Side-chain requirements for a minibinder against a bacterial DUF1844 domain-containing protein

The site on this bacterial DUF1844 domain-containing protein poses a problem of mixed chemistry. Its helices expose leucines, valines and aromatic rings among charged side chains, so a binder must cover nonpolar surface while accommodating the charges around it.

The target sequence is MAADNTAKTIAASRELQKRVGTGEIDEKVVKKAQTVMDTNTVDFGPLARPYLTALTTAVAEARKVPGVMDKQTVETLSVPIMNLKANAATFNYSLISGLTGVVLTFIESHEKPGRKTLQVVELLNKTIMLLVARKMTGDGGEIGNALQKAFKDVCRWCIEKEA

The starting binder, of 84 residues, is MKYKKLSKKSKYEKILILYEKIVKDKELSKEEKKVLLEAFEGLKEVYKDEEEFKNSSIKIEEKDNIITIYGYYKGKLKFKLKLN

The predicted pose of the binder on its target:
């Protein structure tokens, strides 16, 4: 009920702004935006999906073998995370870039990554999926700060527990 | 105030505060809140062997499109939050 009223009001306002905007300038901006959408094969969502899928697969495979992960297994986790970090930074997903950076530093410094490390990577994967689906660009404000802090804390804890 | 080596709140309390912030956020949709809450249940799972989590639990219920979060410590309900 409230959502219906809010949605209709927002849609009407946006449509009116389009129509009432400046003629030639608005037309050029709209045409330029359409050209970018038509020729731009890179939206962060579709670009991130293969790496999120690779990470999901890598977690599932790593889970089959108990104990400390070998370097090759860790690399199957870290490579998709590195790509997500690099691409997130490029497309102004600063929160995703921050979260991936925290976890990468943790993985690279962890000498005995085990099951808890895997759980943290799985948590990162699910978190990035959400942020992509919401198109949450920027640093995420208060929620983003809390997310980064939570990840830093759990990473530090994992190193202590898996020492 | 922040202290690098000391935490003023337990890991459980920090998670409850985060849940409250998510539930009360005015920009997140109901589905986004649900997914965020589920993702942060993973933090509880990572910490499951910690003493404070052995005596605590978080239950997320969905009934009739209403999501309710219950936080327990030592068998006592400490908070109850609803979406919508």
């Amino acid at each position: 009920m409230a959502a219906d009223n809010t949605a209709k009001t927002i849609a009407a306002s946006r449509e009116l702004q389009k129509r009432v905007g400046t003629g030639e300038i608005d037309e050029k901006v709209v045409k330029k935006a359409q050209t970018v959408m038509d020729t731009n094969t890179v939206d962060f969502g579709p670009l991130a999906r293969p790496y999120l899928t690779a990470l999901t697969t890598a977690v599932a495979e790593a889970r089959k073998v108990p104990g400390v992960m070998d370097k090759q297994t860790v690399e199957t986790l870290s490579v998709p995370i590195m790509n997500l970090k690099a691409n997130a930074a490029t497309f102004n997903y600063s929160l995703i870039s921050g979260l991936t950076g925290v976890v990468l530093t943790f993985i690279e410094s962890h000498e005995k990554p085990g099951r808890k490390t895997l759980q943290v990577v799985e948590l990162l994967n699910k978190t990035i999926m959400l942020l992509v689906a919401r198109k949450m660009t920027g640093d995420g404000g208060e929620i983003g700060n809390a997310l980064q802090k939570a990840f830093k804390d759990v990473c530090r804890w994992c190193i202590e527990k898996e020492a | 105030m922040k202290y690098k080596k000391l935490s003023k709140k337990s890991k459980y309390e920090k998670i409850l505060i985060l849940y409250e912030k998510i539930v009360k956020d005015k920009e997140l949709s109901k589905e986004e809140k649900k997914v965020l809450l589920e993702a942060f249940e993973g933090l509880k799972e990572v910490y499951k062997d910690e003493e404070e989590f052995k005596n605590s639990s978080i239950k997320i219920e969905e009934k009739d499109n209403i999501i309710t979060i219950y936080g327990y410590y030592k068998g006592k309900l400490k908070f109850k939050l609803k979406l919508n």

All structures and outcomes here are model predictions, and experiments might show otherwise. Initially, the binder's first helix lies near target E142, A146 and D153, while its second runs from target R134 past L130 and L123 to W157. Each mutant is made from, and compared with, the best design so far, called the incumbent. Substituted positions are always the binder's.

The first mutant changes V to I at position 46, where valine touches target Q119, V120, V154 and W157. The substitution boosts predicted binding and is carried forward. Isoleucine keeps those contacts and adds target L123, suggesting that its extra carbon fills spare nonpolar space.

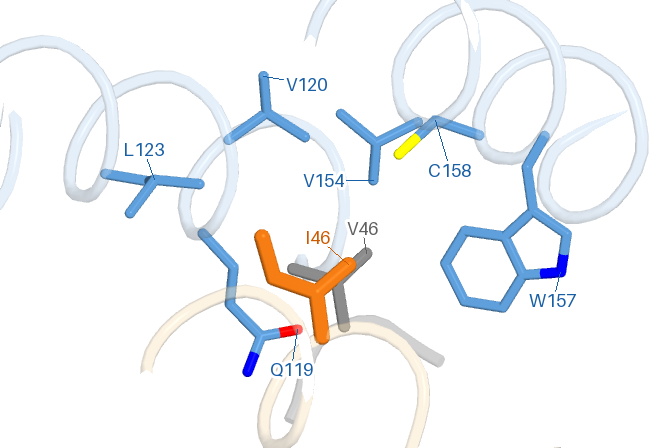
V to I at position 46 near target L123 and V154, with the old side chain gray, the new one orange and target residues blue. These views use one predicted model apiece and draw its polar contacts as dashes; the discussion ignores those that don't recur across predictions.

Next comes A to E at position 39, where the second helix grazes target L123, K126 and T127. Computationally, this mutant compares very unfavorably with the incumbent. It has no reliable bound arrangement, perhaps because a longer, charged side chain cannot fit so close to the target helix.

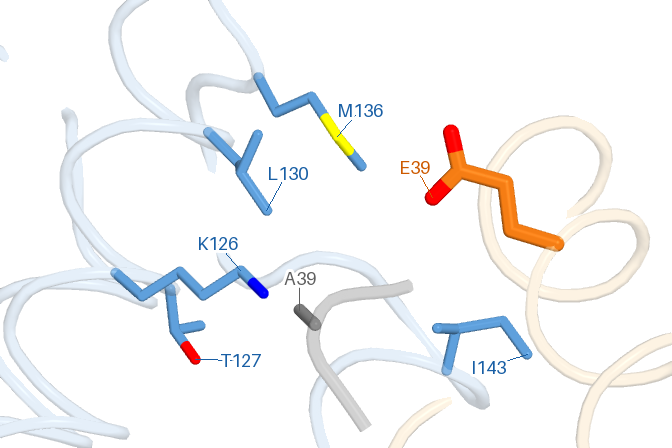
A to E at position 39, overlaid on the earlier pose, near target K126, T127 and L130.

L to G at position 43 removes a side chain resting against target L123 and V154. The predicted effect is strongly affinity-reducing. The model cannot place this binder with confidence; glycine probably leaves a cavity and loosens the helix.

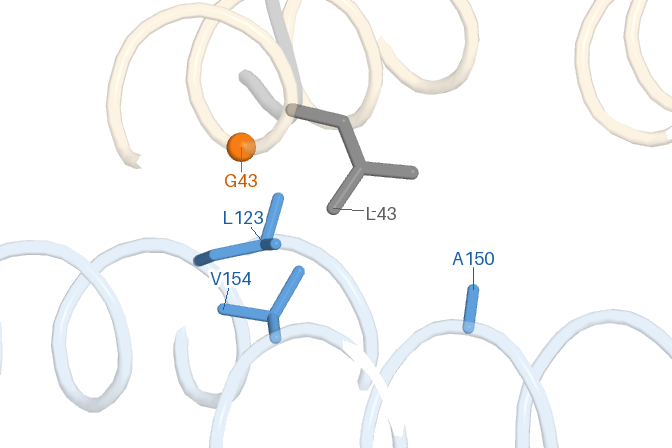
L to G at position 43, with target L123, A150 and V154.

E to Q at position 32 neutralizes a residue lying against target R134. The binder is expected to bind much as before, and the incumbent stands. Glutamine meets target M136 instead, and neighboring binder residues gain contacts, so the charge appears dispensable.

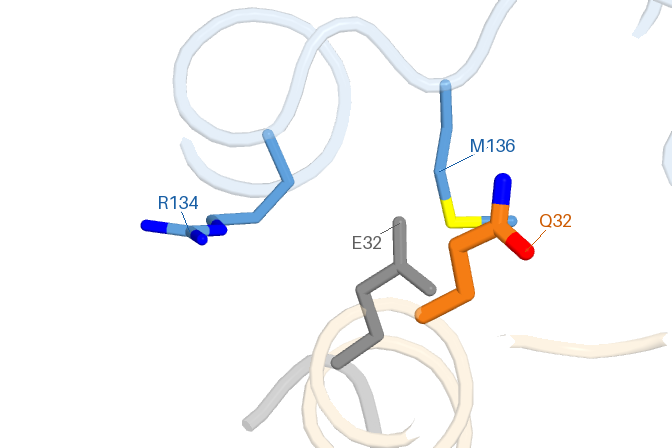
E to Q at position 32, with target R134 and M136.

K to E at position 14 reverses the charge of a first-helix residue paired with target D153. In the prediction, this mutant binds about as avidly as the incumbent, which stays. Two negative charges now sit close together, so the salt bridge probably contributed little.

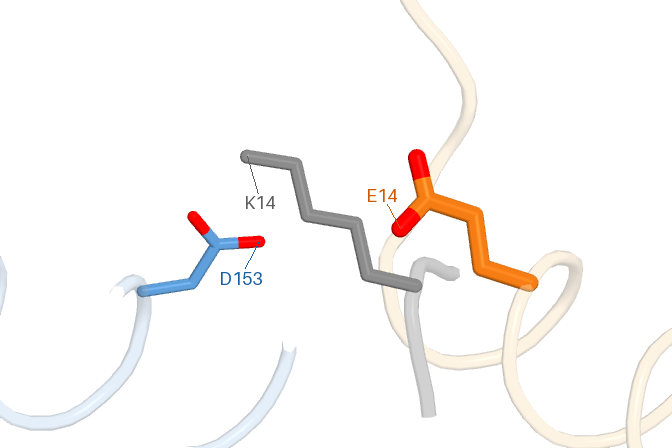
K to E at position 14, with target D153.

The following mutant combines K to R at position 21 with E to D at position 50. The lysine pairs with target E142, while the loop glutamate touches and hydrogen-bonds to target W157 and pairs with K161. Per the model, the combination probably enhances recognition, and both substitutions are retained. Arginine keeps the salt bridge and reaches target I143, whereas aspartate only brushes W157. The added contact may help, but neither substitution can be credited alone.

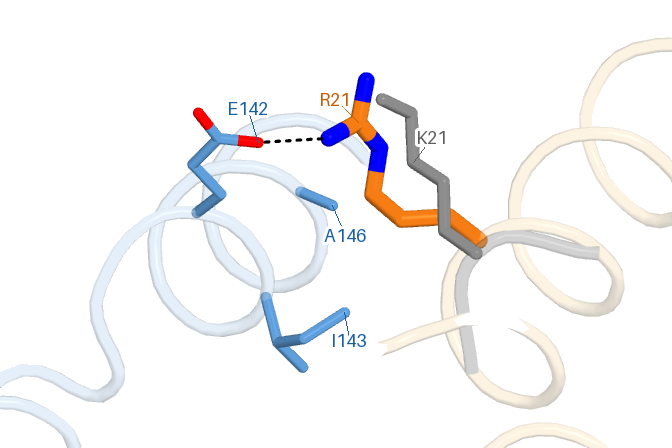
K to R at position 21, with target E142, I143 and A146.

I to V at position 46 restores the original residue where isoleucine touches target Q119, V120, L123, V154 and W157 and makes a backbone hydrogen bond to K116. The reversal reduces predicted binding and is discarded. Valine retains only Q119 and V154, supporting the inference that the larger side chain fills this space better.

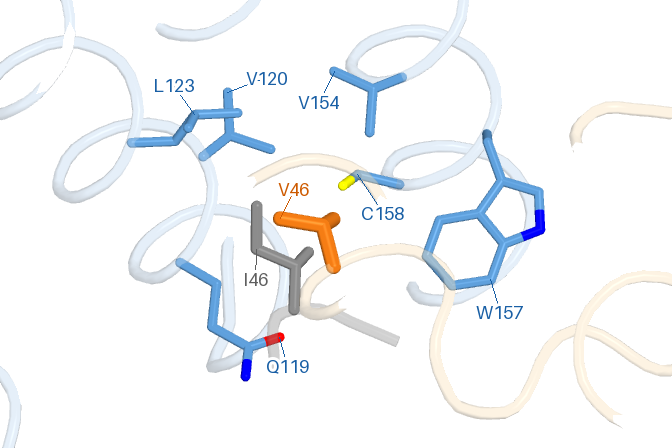
I to V at position 46, with target Q119, V120, L123, V154 and W157.

G to W at position 42 puts two fused rings where the second helix just skims target L123. Computed binding falls far below the incumbent's. No dependable complex emerges, most likely because tryptophan crowds a close approach between helices.

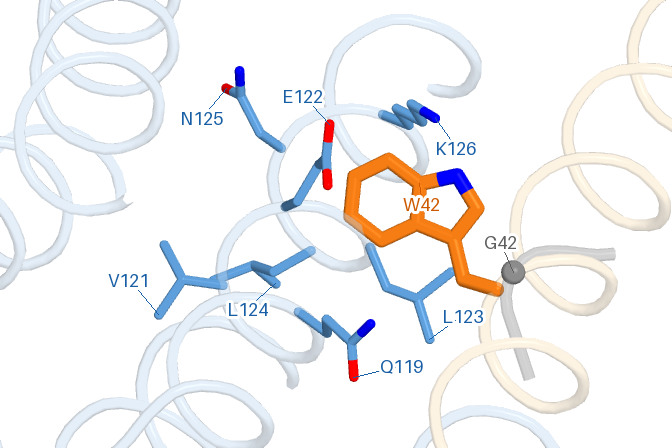
G to W at position 42, overlaid on the earlier pose, near target Q119, L123 and K126.

Y to F at position 47 removes the hydroxyl from a ring lying against target V154 and W157. The model classes the substitution as affinity-reducing, and it is dropped. Phenylalanine keeps both contacts, while others shift: binder F40, for example, loses target F151. A polar group may matter here, since tyrosine hydrogen-bonds to the V154 backbone in the starting design, although that bond is not evident in the incumbent.

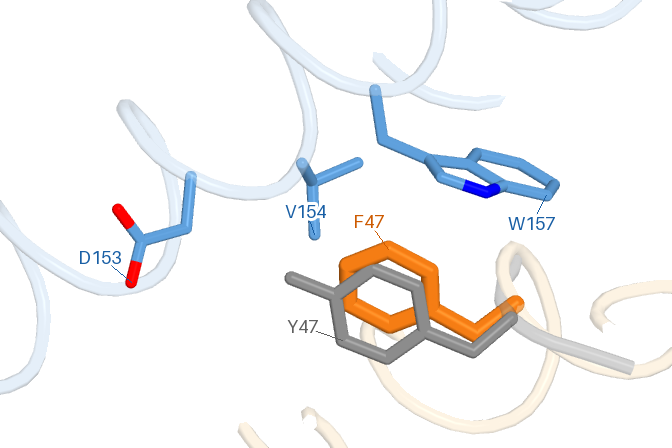
Y to F at position 47, with the old binder overlaid on the new pose, near target V154 and W157.

Another mutant joins L to Y at position 36 with E to D at position 45. The leucine lightly touches target L131, I143 and L147, and the glutamate grazes Q119. Predicted binding stays about level, and neither is kept. Tyrosine settles against target L95, M136, I143 and L147, while aspartate has no persistent partner. A ring evidently fits, though the two effects could offset each other.

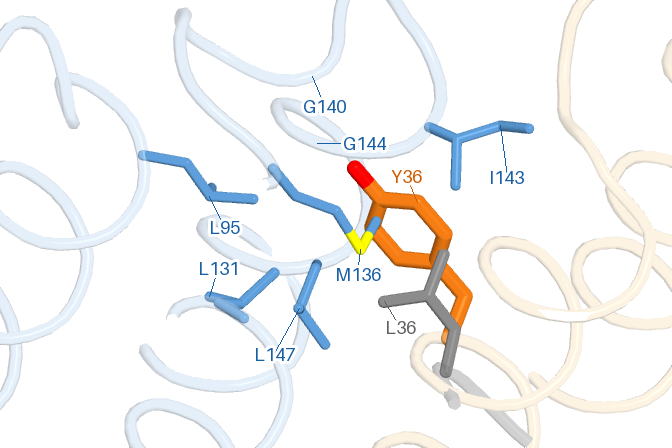
L to Y at position 36, with target L95, M136, I143 and L147.

A to L at position 39 enlarges a residue now in faint contact with target L123, T127 and L130. According to the model, this mutant should bind less avidly, so alanine remains. Leucine does press against T127 and L130, but may hold the helices apart. Together with the glutamate result, this suggests a limit on size.

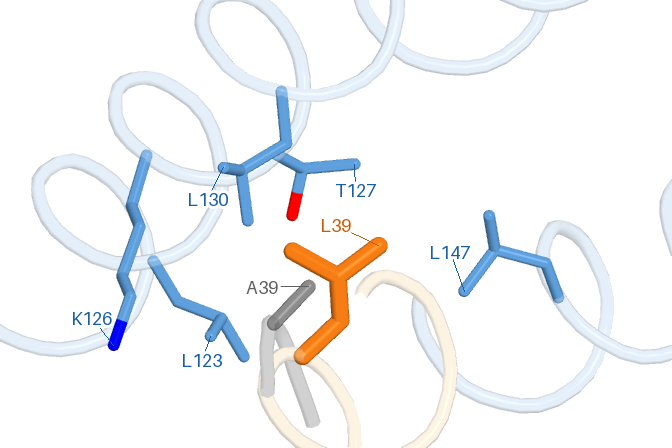
A to L at position 39, with target T127 and L130.

D to Q at position 25 alters a loop residue resting on target I143. Modelled recognition is probably left intact, and the incumbent is unchanged. Glutamine finds no lasting contact, and the binder shifts: its first helix gains contacts as F40 and L43 on its second lose some, possibly an even exchange.

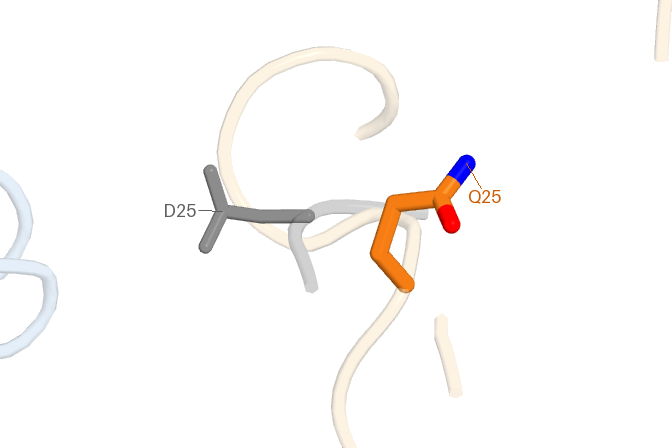
D to Q at position 25, with the old binder overlaid on the new pose and no target residue near enough to draw.

L to I at position 18 is then paired with D to A at position 49. The first-helix leucine touches target A146, and the loop aspartate forms a salt bridge with K116. Together they sharply reduce predicted binding and are set aside. Isoleucine touches A146 and L147, but alanine loses hold of the target, the binder moves, and its I46 no longer hydrogen-bonds to K116. Lost anchoring at K116 is plausible, though altered packing at position 18 could also be responsible.

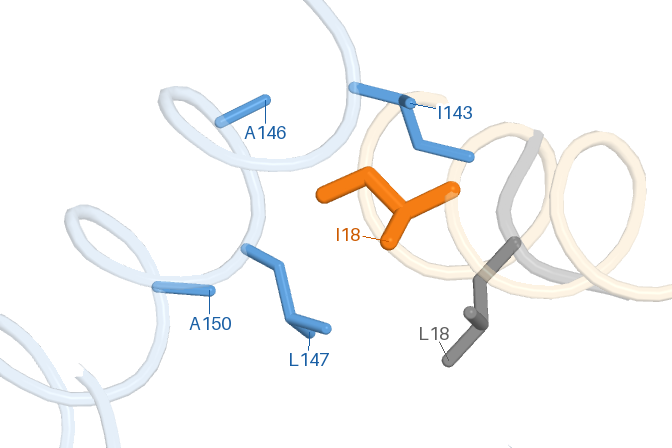
L to I at position 18, with the old binder overlaid on the new pose, near target A146 and L147.

I to T at position 22 makes a first-helix residue polar where it brushes target I143. Computationally, the mutant binds comparably to the incumbent and does not replace it. Threonine touches I143 just as lightly, which may explain the tolerance.

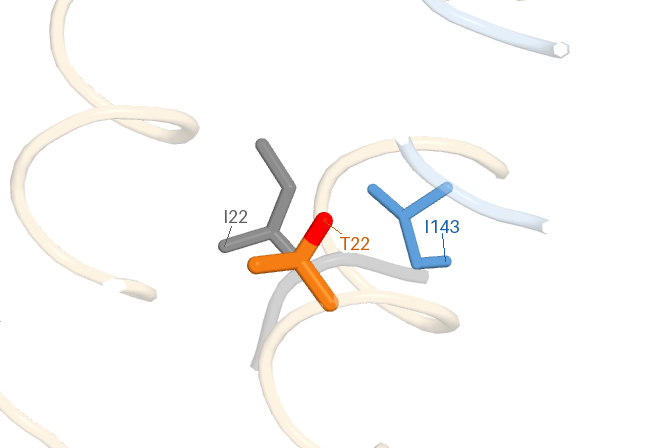
I to T at position 22, with target I143.

Y to Q at position 47 exchanges the ring against target V154 and W157 for a flexible amide. The predicted effect is affinity-enhancing, and this mutant becomes the incumbent. Glutamine keeps both contacts. Binder V35 and L36 gain target M136, while binder K11, K14 and F40 lose contacts with W157, D153 and F151, respectively. A slimmer side chain that remains polar may let the helix seat better.

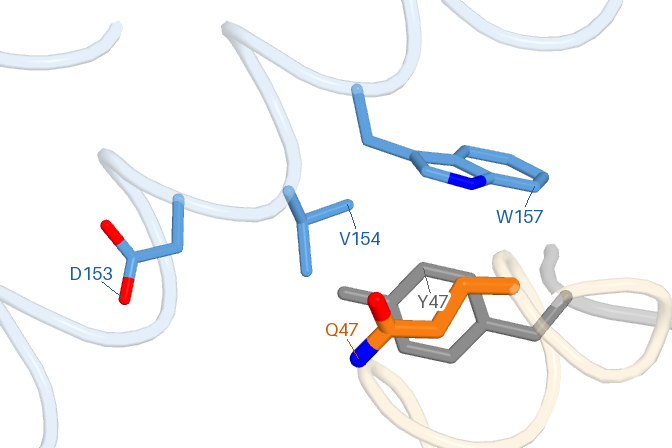
Y to Q at position 47, with target D153, V154 and W157.

E to Q at position 32 is tested in this new background, where glutamate lies against target M136. The binder is predicted to bind as readily as before, and glutamate stays. Glutamine makes the same contact, again implying that charge matters little here.

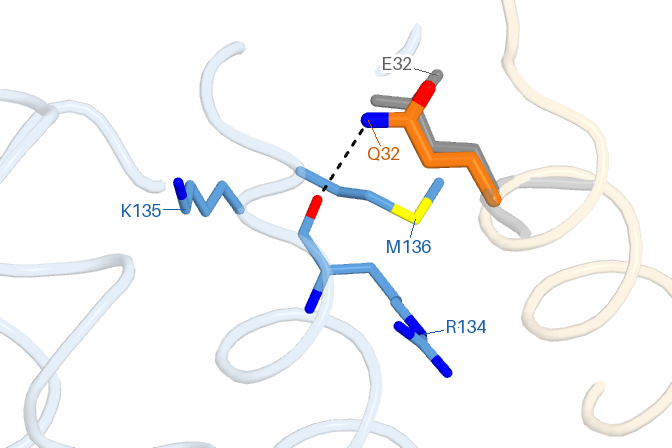
E to Q at position 32, with target R134, K135 and M136.

F to I at position 40 is combined with D to I at position 50. The phenylalanine covers target A146, L147 and A150, and the aspartate now touches and hydrogen-bonds to W157. By prediction, this mutant should bind far less avidly, and it is not kept. Its position on the target is uncertain. Losing the ring's coverage, the hydrogen bond or both could account for this.

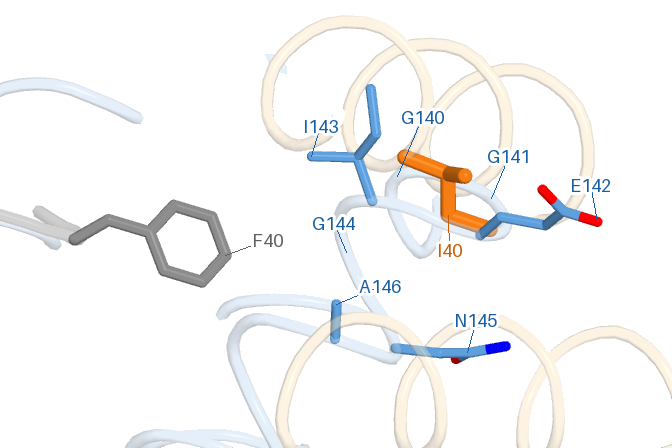
F to I at position 40, overlaid on the earlier pose, near target I143 and A146.

Q to L at position 47 replaces the amide beside target V154 and W157 with a hydrocarbon. Per the model, this probably impairs recognition severely, so glutamine remains. Leucine touches the same residues, so contacts alone do not explain the loss. Both nonpolar substitutions here fare worse than the polar residues they replace, suggesting a need for hydrogen bonding or hydration.

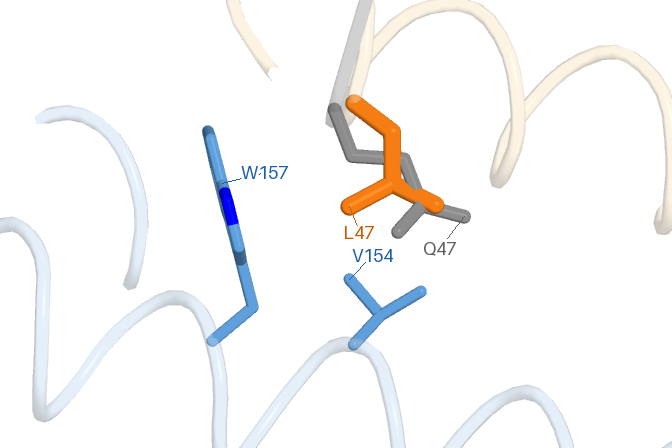
Q to L at position 47, with target V154 and W157.

The best design overall carries R21, I46, Q47 and D50. Its predicted binding is far better than that of the starting design, and its interface is modelled with confidence.

Its sequence is MKYKKLSKKSKYEKILILYERIVKDKELSKEEKKVLLEAFEGLKEIQKDDEEFKNSSIKIEEKDNIITIYGYYKGKLKFKLKLN

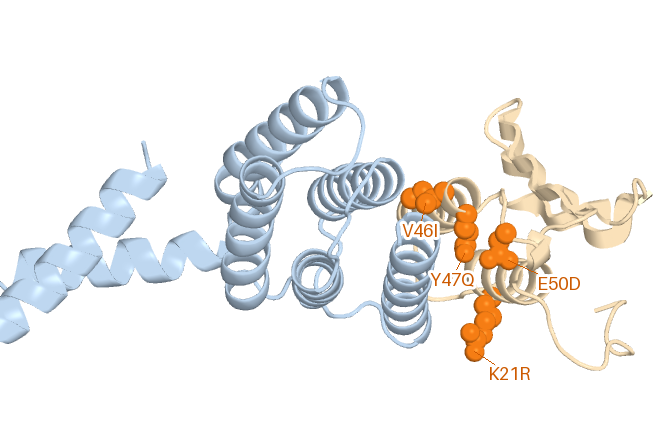
The final complex, with the target pale blue, the binder pale orange and side chains differing from the start as orange spheres.

The predictions favor a binder whose second helix carries the interface with nonpolar side chains: V35 and L36 near target M136, F40 over A146 and L147, L43 against L123, F151 and V154, and isoleucine rather than valine at position 46, beside V120 and L123. Near target W157 they favor polarity, with glutamine the best residue tried at position 47. Binder R21 and D50 are supported only as a pair, and the need for L18, F40 and D49 is likewise inferred from double mutants. Binder positions 14, 22, 25 and 32 tolerate the changes tried. The predictions argue against enlarging the binder's A39 or G42, stripping the side chain from position 43, and placing a purely nonpolar residue at position 47.